Mutating a minibinder against an archaeal DinB-like domain

The starting design is a 63-residue helical minibinder, modelled against a mostly helical surface of a DinB-like domain-containing protein from Archaea. Every structure and outcome described here comes from computational prediction, and none is measured.

Target sequence: MSAKAKTLKEYAEYHFSSLEEALKGLDEDEANYKPTDESNSIEWIVNHLCRISNTALPRIIKGDPDYKPIGWPDDYKEKHYSLDRYMSDLEAGKKTVLDLMGKLTDAQLEEEISLWGGTKKRKVGLFAYLGELVHHKGQIAYIRGTVKRFKAKDPNFLNTC

Starting binder sequence: MIDVKKLVKEYYDFGRLFFDEVDEDFVYFVIQEAVGKFYEEYDDEDELPDFIKEVKEVIEKLK

Predicted complex (target, then binder):
């Protein structure tokens, strides 16, 4: 594994770990909370991140726009899965991405691939979707901070009992 | 409060290890990183457009 590719893999490892920390202790009520009817919940964000880690990122690393895991549902985006399913899928996606990045060379970072209806260097796609991890981890932290502040004002907020 | 100059410089310098040019794709990366930090530390999403404007201004000064 070449020096730049190794650095980028370490960067990805850090952001997956940071995302996992932001998701610690999340329960179903908090995950399904929407600030407004039109807002994205943490559940939606995690669904999106599972799709990024299991399809978008592996597709870019492999140069294979049709890649998906064996048995991956074509309607994943349209489904509402349990937190246990999402955590399992995110872990599987993380493992796949980090294993694939471990095989990348610096030359492969500069290689052009089909991306977003055109061509881009592989590193462009990698940076874009790793940036999505950071952006959405921030949004998760923001929503959880909001819920925490509301519970401080009303201990029964999101209490289903 | 976020020190926007320091934050942007850190992400900019990291990106420059991989990119020789500061194009739209590079700028997108720096913005995405900074927005993640904004969401971690701010409690008012309405401040985001002004924050992004400041991030872009810092990127221009670093070029």
């Amino acid at each position: 594994m070449s020096a730049k590719a190794k650095t980028l893999k370490e960067y990805a490892e850090y952001h997956f770990s940071s995302l996992e920390e932001a998701l610690k202790g999340l329960d179903e009520d908090e995950a399904n909370y929407k600030p407004t009817d039109e807002s994205n919940s943490i559940e939606w964000i995690v669904n999106h991140l599972c799709r990024i880690s299991n399809t978008a990122l592996p597709r870019i690393i492999k140069g294979d726009p049709d890649y998906k895991p064996i048995g991956w549902p074509d309607d994943y985006k349209e489904k509402h899965y349990s937190l246990d399913r999402y955590m399992s899928d995110l872990e599987a996606g993380k493992k796949t991405v980090l294993d694939l990045m471990g095989k990348l060379t610096d030359a492969q970072l500069e290689e052009e691939i089909s991306l977003w209806g055109g061509t881009k260097k592989r590193k462009v796609g990698l940076f874009a979707y790793l940036g999505e991890l950071v952006h959405h981890k921030g949004q998760i932290a923001y929503i959880r901070g909001t819920v925490k502040r509301f519970k401080a004002k009303d201990p029964n907020f999101l209490n289903t009992c | 409060m976020i020190d926007v100059k320091k934050l942007v410089k850190e992400y900019y310098d990291f990106g420059r290890l991989f990119f020789d040019e500061v194009d739209e794709d590079f700028v997108y990366f720096v913005i995405q990183e900074a927005v993640g930090k904004f969401y971690e530390e701010y409690d008012d999403e309405d401040e985001l457009p002004d924050f992004i404007k400041e991030v872009k201004e810092v990127i221009e000064k670093l070029k």

The binder's first helix and the following loop place Phe14, Phe18 and Phe19 around the target's Phe127. Its second helix runs along the target from Lys120 and Val124, past His135, to Tyr142, where the start of its third helix also makes contact. Each step mutates the best design so far and is compared with it.

Step 1. D25Q and D44N replace two binder aspartates with neutral amides. Asp25, in the second helix, forms a salt bridge with the target's Lys120 and rests against Val124, while Asp44, in a loop, only grazes the target's Tyr142. The pair renders the binder far less potent at binding the target in the prediction, and the variant is dropped. No reliable bound arrangement emerges. Losing the charge that pairs with Lys120 is a plausible cause, although the two mutations cannot be separated.

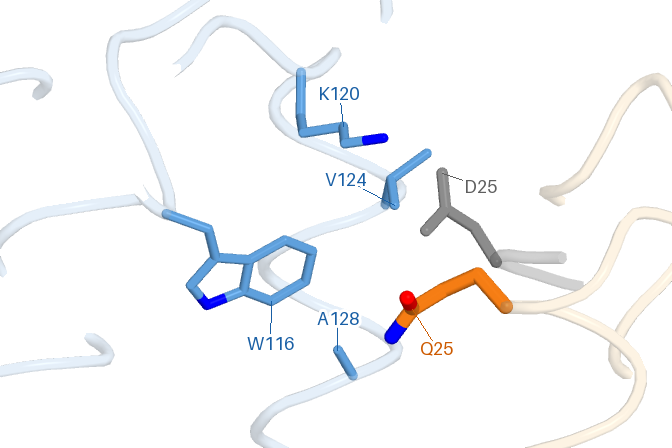
D25Q near the target's Trp116, Lys120, Val124 and Ala128, with the old side chain in gray, the new one in orange and target residues in blue. Each close-up shows one of several predicted models, with close polar atoms joined by dashes; the description keeps to bonds found in a majority of the models.

Step 2. V35E and D43E alter the binder's second helix and the loop after it. Val35 lies against the target's His135, and Asp43 sits at the fringe of the target's Tyr142 and Arg149. Toward the target, the variant is predicted to be the stronger binder, and both mutations are carried forward. Glu35 still leans on His135. Glu43 packs against Arg149, forms a salt bridge with it and makes a backbone hydrogen bond to Tyr142. The binder's Glu40 gains contact with the target's Ala141, while its Tyr28 and Gln32 lose hydrogen bonds to Glu132 and His135, respectively. Glutamate's extra reach toward Arg149 may explain the gain, but neither mutation is tested alone.

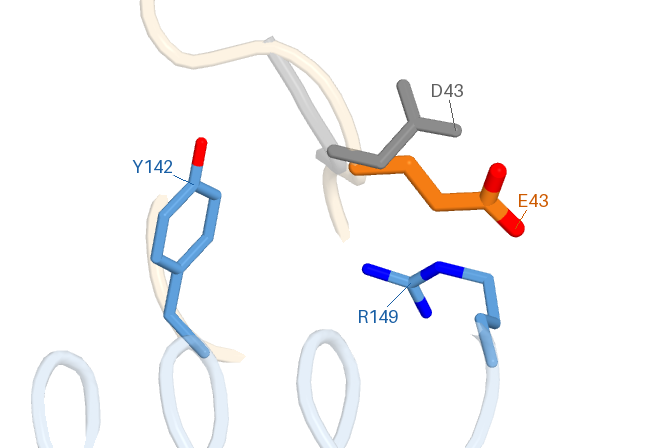
D43E beside the target's Tyr142 and Arg149.

Step 3. D25E lengthens the binder's acid that contacts the target's Lys120 and Val124. E33Q neutralizes a second-helix glutamate that hydrogen bonds to the target's Tyr11 and touches Val134. In this model, the pair appears to leave the binder worse at binding the target, and it is not kept. Glu25 retains the salt bridge but lies against the target's Trp116 instead of Val124, and Gln33 keeps the old contacts and adds Gly131. The binder's Phe18 loses Thr7, Leu109 and its backbone hydrogen bond to Lys123, though it now packs on that lysine. The binder's Asp20 pairs with the target's Lys121 but also nears the like-charged Glu110. These shifts suggest that this end of the binder sits less well.

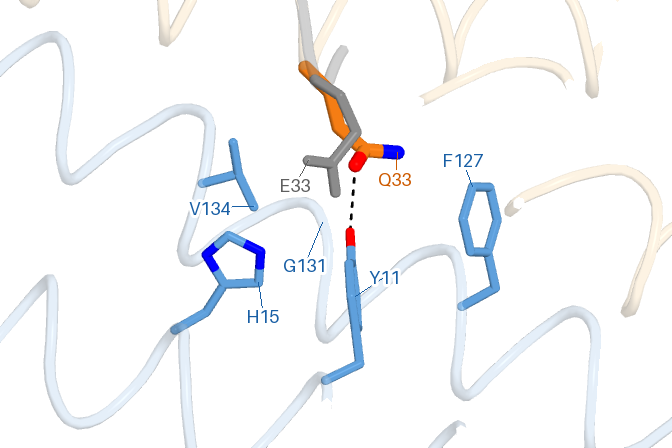
E33Q among the target's Tyr11, His15, Phe127, Gly131 and Val134.

Step 4. D25E is now combined with E35T, which puts a short, branched side chain where the binder's Glu35 rests on the target's His135. Asp25 again starts from its contacts with Lys120 and Val124. Introduced into the binder, these mutations give a predicted affinity that is severely compromised, and they are set aside. The model cannot place the variant with confidence. Since D25E is common to this step and the last, the length of the acid may matter as well as its charge.

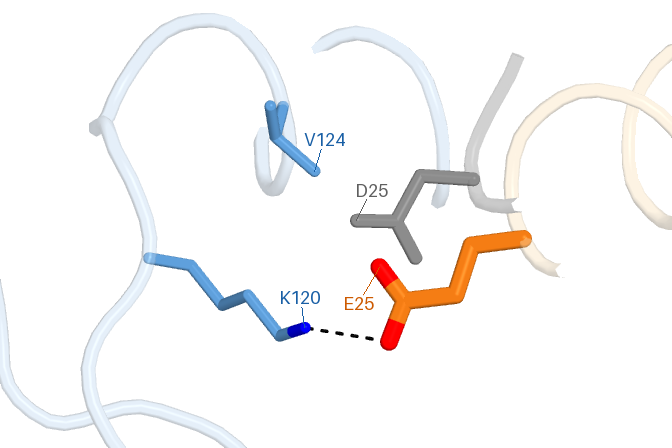
D25E beside the target's Lys120 and Val124.

Step 5. F19Y adds a hydroxyl to the binder's loop phenylalanine, which packs against the target's Lys123, Val124 and Phe127. Y39R replaces a second-helix tyrosine that covers the target's His135, Gly138, Gln139 and Tyr142. All told, the variant is predicted to bind the target much more weakly, and it is discarded. Its position on the target is uncertain. Either mutation could be responsible, since one brings a polar group to a largely nonpolar patch and the other exchanges a broad ring for a flexible, charged chain.

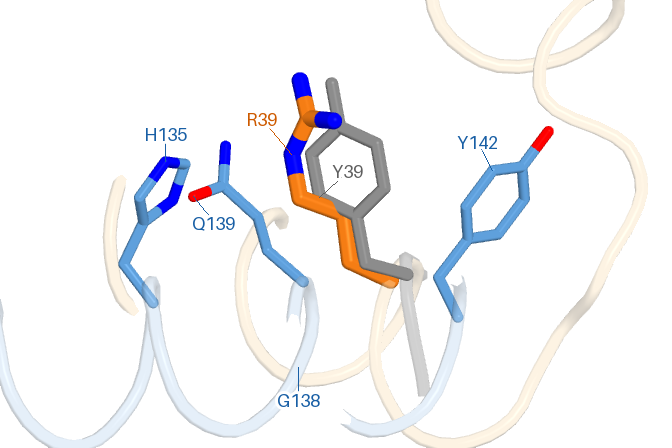
Y39R, laid onto the earlier design's pose, with the target's His135, Gly138, Gln139 and Tyr142.

Step 6. F19Q removes the binder's ring from the target's Lys123, Val124 and Phe127, and E40N shortens and neutralizes a second-helix glutamate that pairs with the target's Lys137 and touches Ala141. Together they render the binder far less potent in the model and are not retained. No dependable complex is obtained. Giving up nonpolar packing at one site and a salt bridge at another could account for this, in unknown proportions.

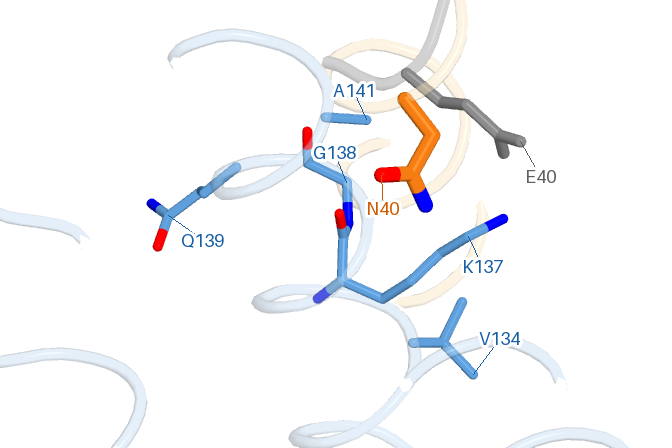
E40N, laid onto the earlier design's pose, near the target's Val134, Lys137, Gly138 and Ala141.

Step 7. G36Y puts a large ring on the binder's second helix, where Gly36 makes only faint contact with the target's Val134, His135 and Gly138. Built from the best design so far, this variant is predicted to be much the weaker binder and is rejected. The model finds no convincing way to seat it. The two helices probably approach so closely here that tyrosine has no room, so the glycine's sparse contacts need not indicate an empty pocket.

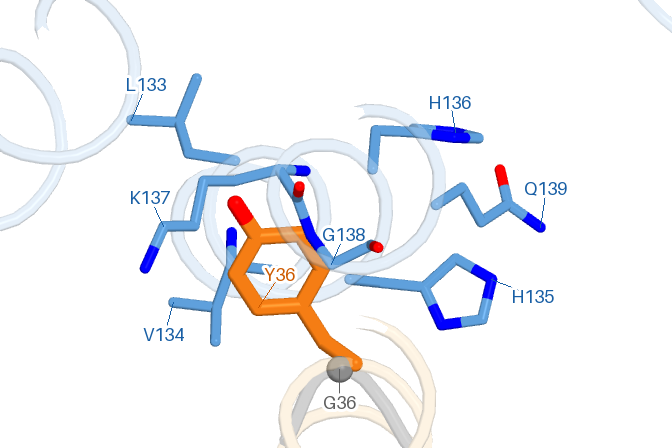
G36Y, laid onto the earlier design's pose, against the target's residues Leu133 through Gln139.

Step 8. Q32H and G36E change positions one turn apart in the binder's second helix. Gln32 hydrogen bonds to the backbone of the target's Ala128 and packs on Gly131 and His135, while Gly36 lies close to Val134, His135 and Gly138. In this model, the pair appears to leave the binder far worse at binding the target, and neither is kept. The bound arrangement is again unresolved. Crowding at position 36 would fit both this result and step 7, though the stiffer histidine may also fail to reproduce glutamine's hydrogen bond.

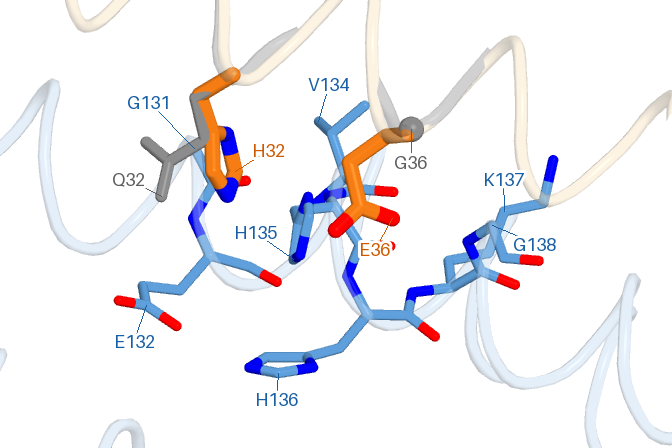
Q32H and G36E, laid onto the earlier design's pose, near the target's Gly131, Glu132, Val134, His135 and Gly138.

Step 9. E45K reverses a charge at the start of the binder's third helix, where Glu45 makes a backbone hydrogen bond to the target's Tyr142. The mutation gives a predicted affinity that is compromised, so Glu45 stays. Lys45 scarcely reaches Tyr142, and the binder's Glu40 loses its contact with Ala141. Although the lost hydrogen bond involves backbone, the side chain may help hold this segment in position. A positive charge may also be less welcome near the target's Arg149.

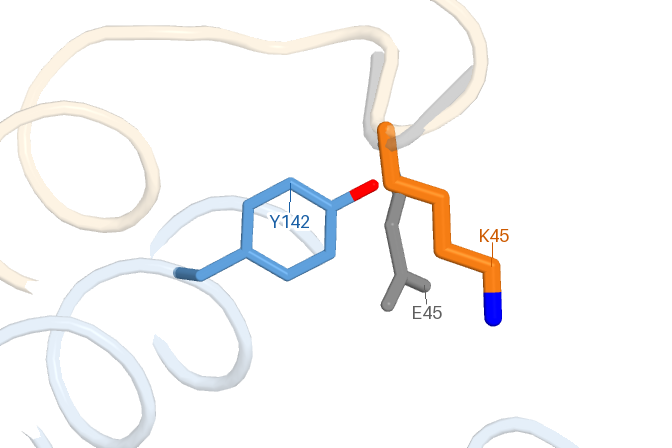
E45K beside the target's Tyr142.

Step 10. E33Q and E35T are now made together in the binder's second helix. Glu33 hydrogen bonds to the target's Tyr11 and touches Val134, and Glu35 packs on His135. All told, the variant is predicted to bind the target more strongly, and it becomes the best design so far. Gln33 preserves both contacts, Thr35 hydrogen bonds to His135, and the binder's Gln32 exchanges its packing on His135 for a hydrogen bond to Glu132. The Glu43 salt bridge to Arg149 and the Glu40 contact with Ala141 disappear. The new hydrogen bonds may outweigh these losses, though the credit belongs to the pair. Each mutation fared poorly alongside D25E, which strengthens the suspicion that D25E was the liability in steps 3 and 4.

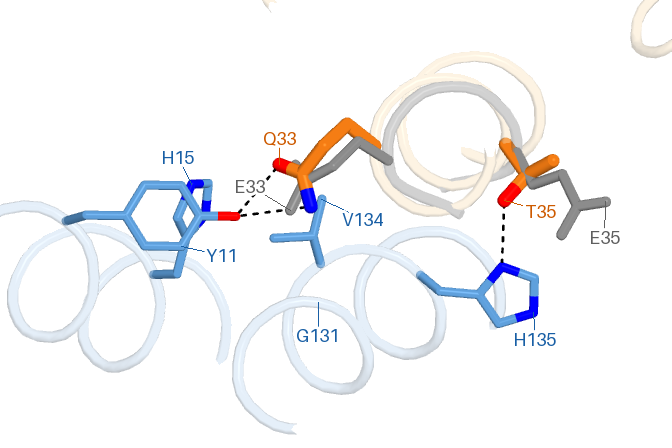
E33Q and E35T with the target's Tyr11, His15, Gly131, Val134 and His135.

Step 11. E45S shortens the binder's Glu45, which in the current design packs against the target's Tyr142. It renders the binder less potent in the prediction and is not adopted. Ser45 only brushes the tyrosine. Serine is probably too short to maintain the packing, but the long lysine also lost ground in step 9, so length alone does not appear sufficient.

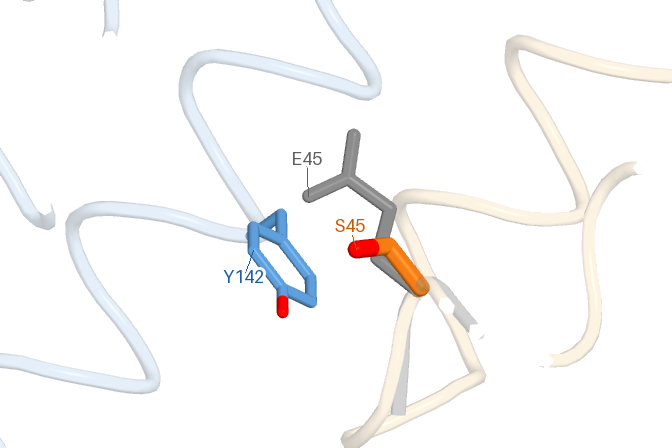
E45S beside the target's Tyr142.

Step 12. F18T and F29V exchange two binder rings for small, branched side chains. Phe18, in the first helix, sits among the target's Lys4, Thr7, Leu8, Leu109 and Phe127 and makes a backbone hydrogen bond to Lys123. Phe29, in the second, packs on the target's Tyr11 and Phe127. Toward the target, the variant is predicted to be by far the weaker binder, and it is abandoned. It has no well-defined placement. The smaller residues presumably cannot fill the space around Phe127, although the cost of each is unknown.

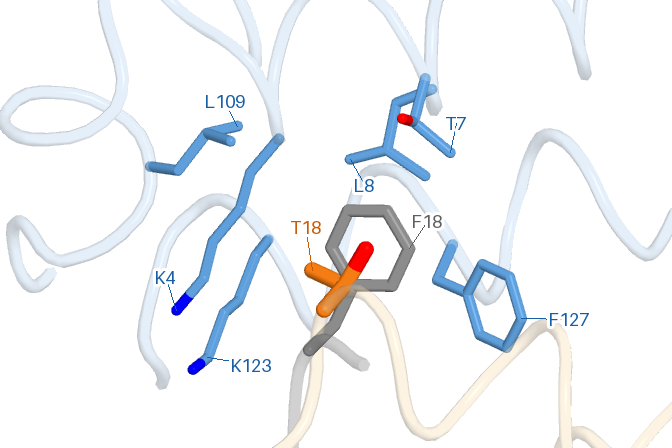
F18T among the target's Lys4, Thr7, Leu8, Leu109, Lys123 and Phe127.

Step 13. D25F places a nonpolar ring where the binder's Asp25 meets the target's Lys120 and Val124. Q32H replaces the glutamine that now hydrogen bonds to the target's Glu132 and Ala128 backbone and rests on Gly131. In this model, the pair appears to leave the binder much worse at binding, and both original residues stay. No trustworthy complex results. Phenylalanine cannot form the salt bridge, and histidine may not match glutamine's hydrogen-bonding geometry. Every variant at either position has fared worse, though always with a second mutation present.

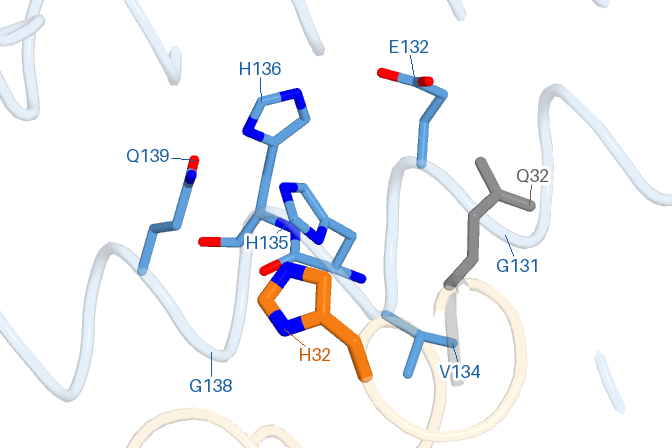
Q32H, laid onto the earlier design's pose, near the target's Gly131, Glu132, Val134 and His135.

Step 14. F19V keeps the binder's position 19 nonpolar but shrinks the side chain that packs on the target's Lys123, Val124 and Phe127. Introduced alone, it gives a predicted affinity that is reduced, and it is not carried forward. Val19 barely reaches Val124 and Phe127. The binder's Phe18 loses Leu109 and its hydrogen bond to Lys123, and Asp25 comes away from Val124. The binder's Asp20 gains salt bridges to Lys121 and Lys123 but approaches the acidic Glu110. The ring therefore seems both to fill this site and to keep its neighbours seated.

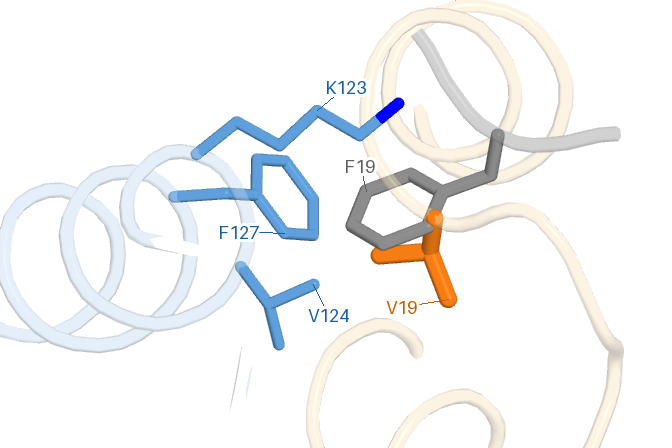
F19V with the target's Lys123, Val124 and Phe127.

Step 15. F19P puts proline at the same loop position, again in place of the ring that contacts the target's Lys123, Val124 and Phe127. All told, the variant is predicted to bind far more weakly, and Phe19 remains. Unlike the valine variant, it cannot be positioned reliably. Proline both removes bulk and restricts the backbone, which may distort the loop next to the binder's Phe18.

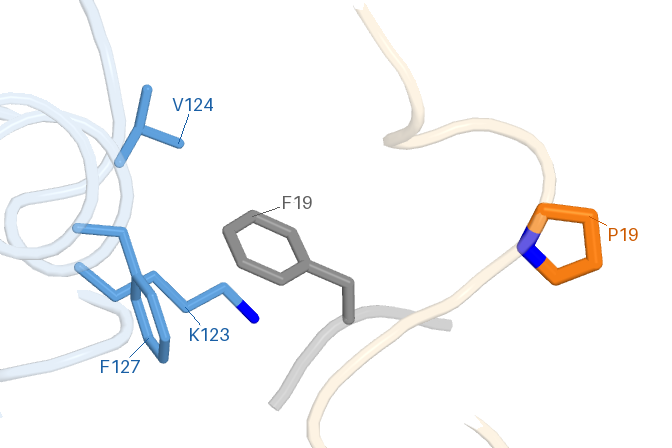
F19P, laid onto the earlier design's pose, with the target's Lys123, Val124 and Phe127.

Step 16. G15I adds a branched, nonpolar side chain to the binder's first helix, where Gly15 has no consistent contact with the target. It renders the binder more potent in the prediction and joins the best design so far. Ile15 packs against the target's Phe127, and the binder's Phe29 trades its contact with Tyr11 for contacts with Val124 and Ala128. Isoleucine probably fills spare room at the edge of the aromatic cluster, and it may also steady the helix relative to glycine.

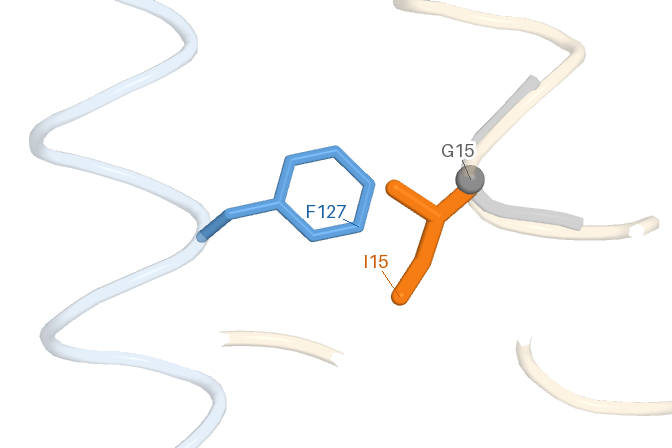
G15I beside the target's Phe127.

Step 17. Y42H puts a smaller aromatic ring in the loop after the binder's second helix. Tyr42 packs on the target's Tyr142, Gly145, Thr146 and Arg149 and hydrogen bonds to Thr146. Toward the target, the variant is predicted to be neither clearly stronger nor weaker, so Tyr42 is retained. His42 loses Thr146 but keeps the other packing and hydrogen bonds to Arg149 and the backbone of Tyr142. The exchanged contacts appear roughly to balance.

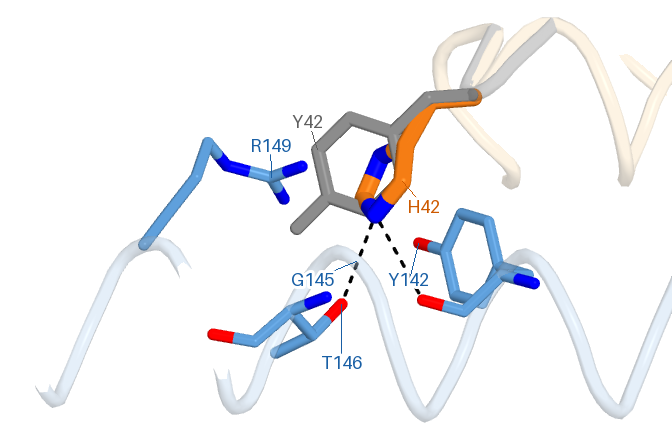
Y42H with the target's Tyr142, Gly145, Thr146 and Arg149.

The best design overall is the one from step 16, carrying G15I, E33Q, V35T and D43E relative to the start. It is predicted to bind far better than the starting design, and its interface is modelled with confidence.

Final binder sequence: MIDVKKLVKEYYDFIRLFFDEVDEDFVYFVIQQATGKFYEEYEDEDELPDFIKEVKEVIEKLK

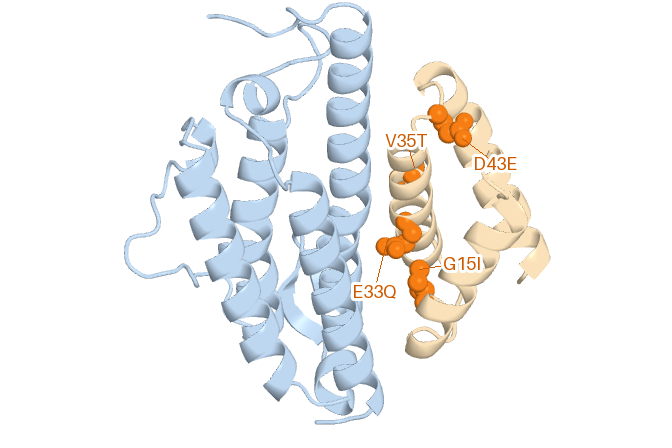
The final complex, with the target in pale blue, the binder in pale orange and the side chains that differ from the start as orange spheres.

The predictions favor a well-filled nonpolar cluster around the target's Phe127, supplied by the binder's Phe14, Ile15, Phe18, Phe19 and Phe29. Single mutations give the clearest support for phenylalanine at 19 and isoleucine at 15. Along the second helix, the favored design has precisely sized polar residues: Asp25 for the target's Lys120, Gln32 for Ala128 and Glu132, Gln33 for Tyr11, Thr35 for His135 and Glu40 for Lys137. These preferences are less certain because they come from paired mutations. Near the target's Tyr142, the favored design has tyrosine at 39, tyrosine or histidine at 42, and glutamate at 45.

The predictions disfavor shrinking the phenylalanines at 18, 19 and 29, putting polar residues or proline at 19, lengthening or neutralizing Asp25, and placing lysine or serine at 45. They also favor keeping Gly36, where the binder's helix appears to lie too close to the target for a large side chain.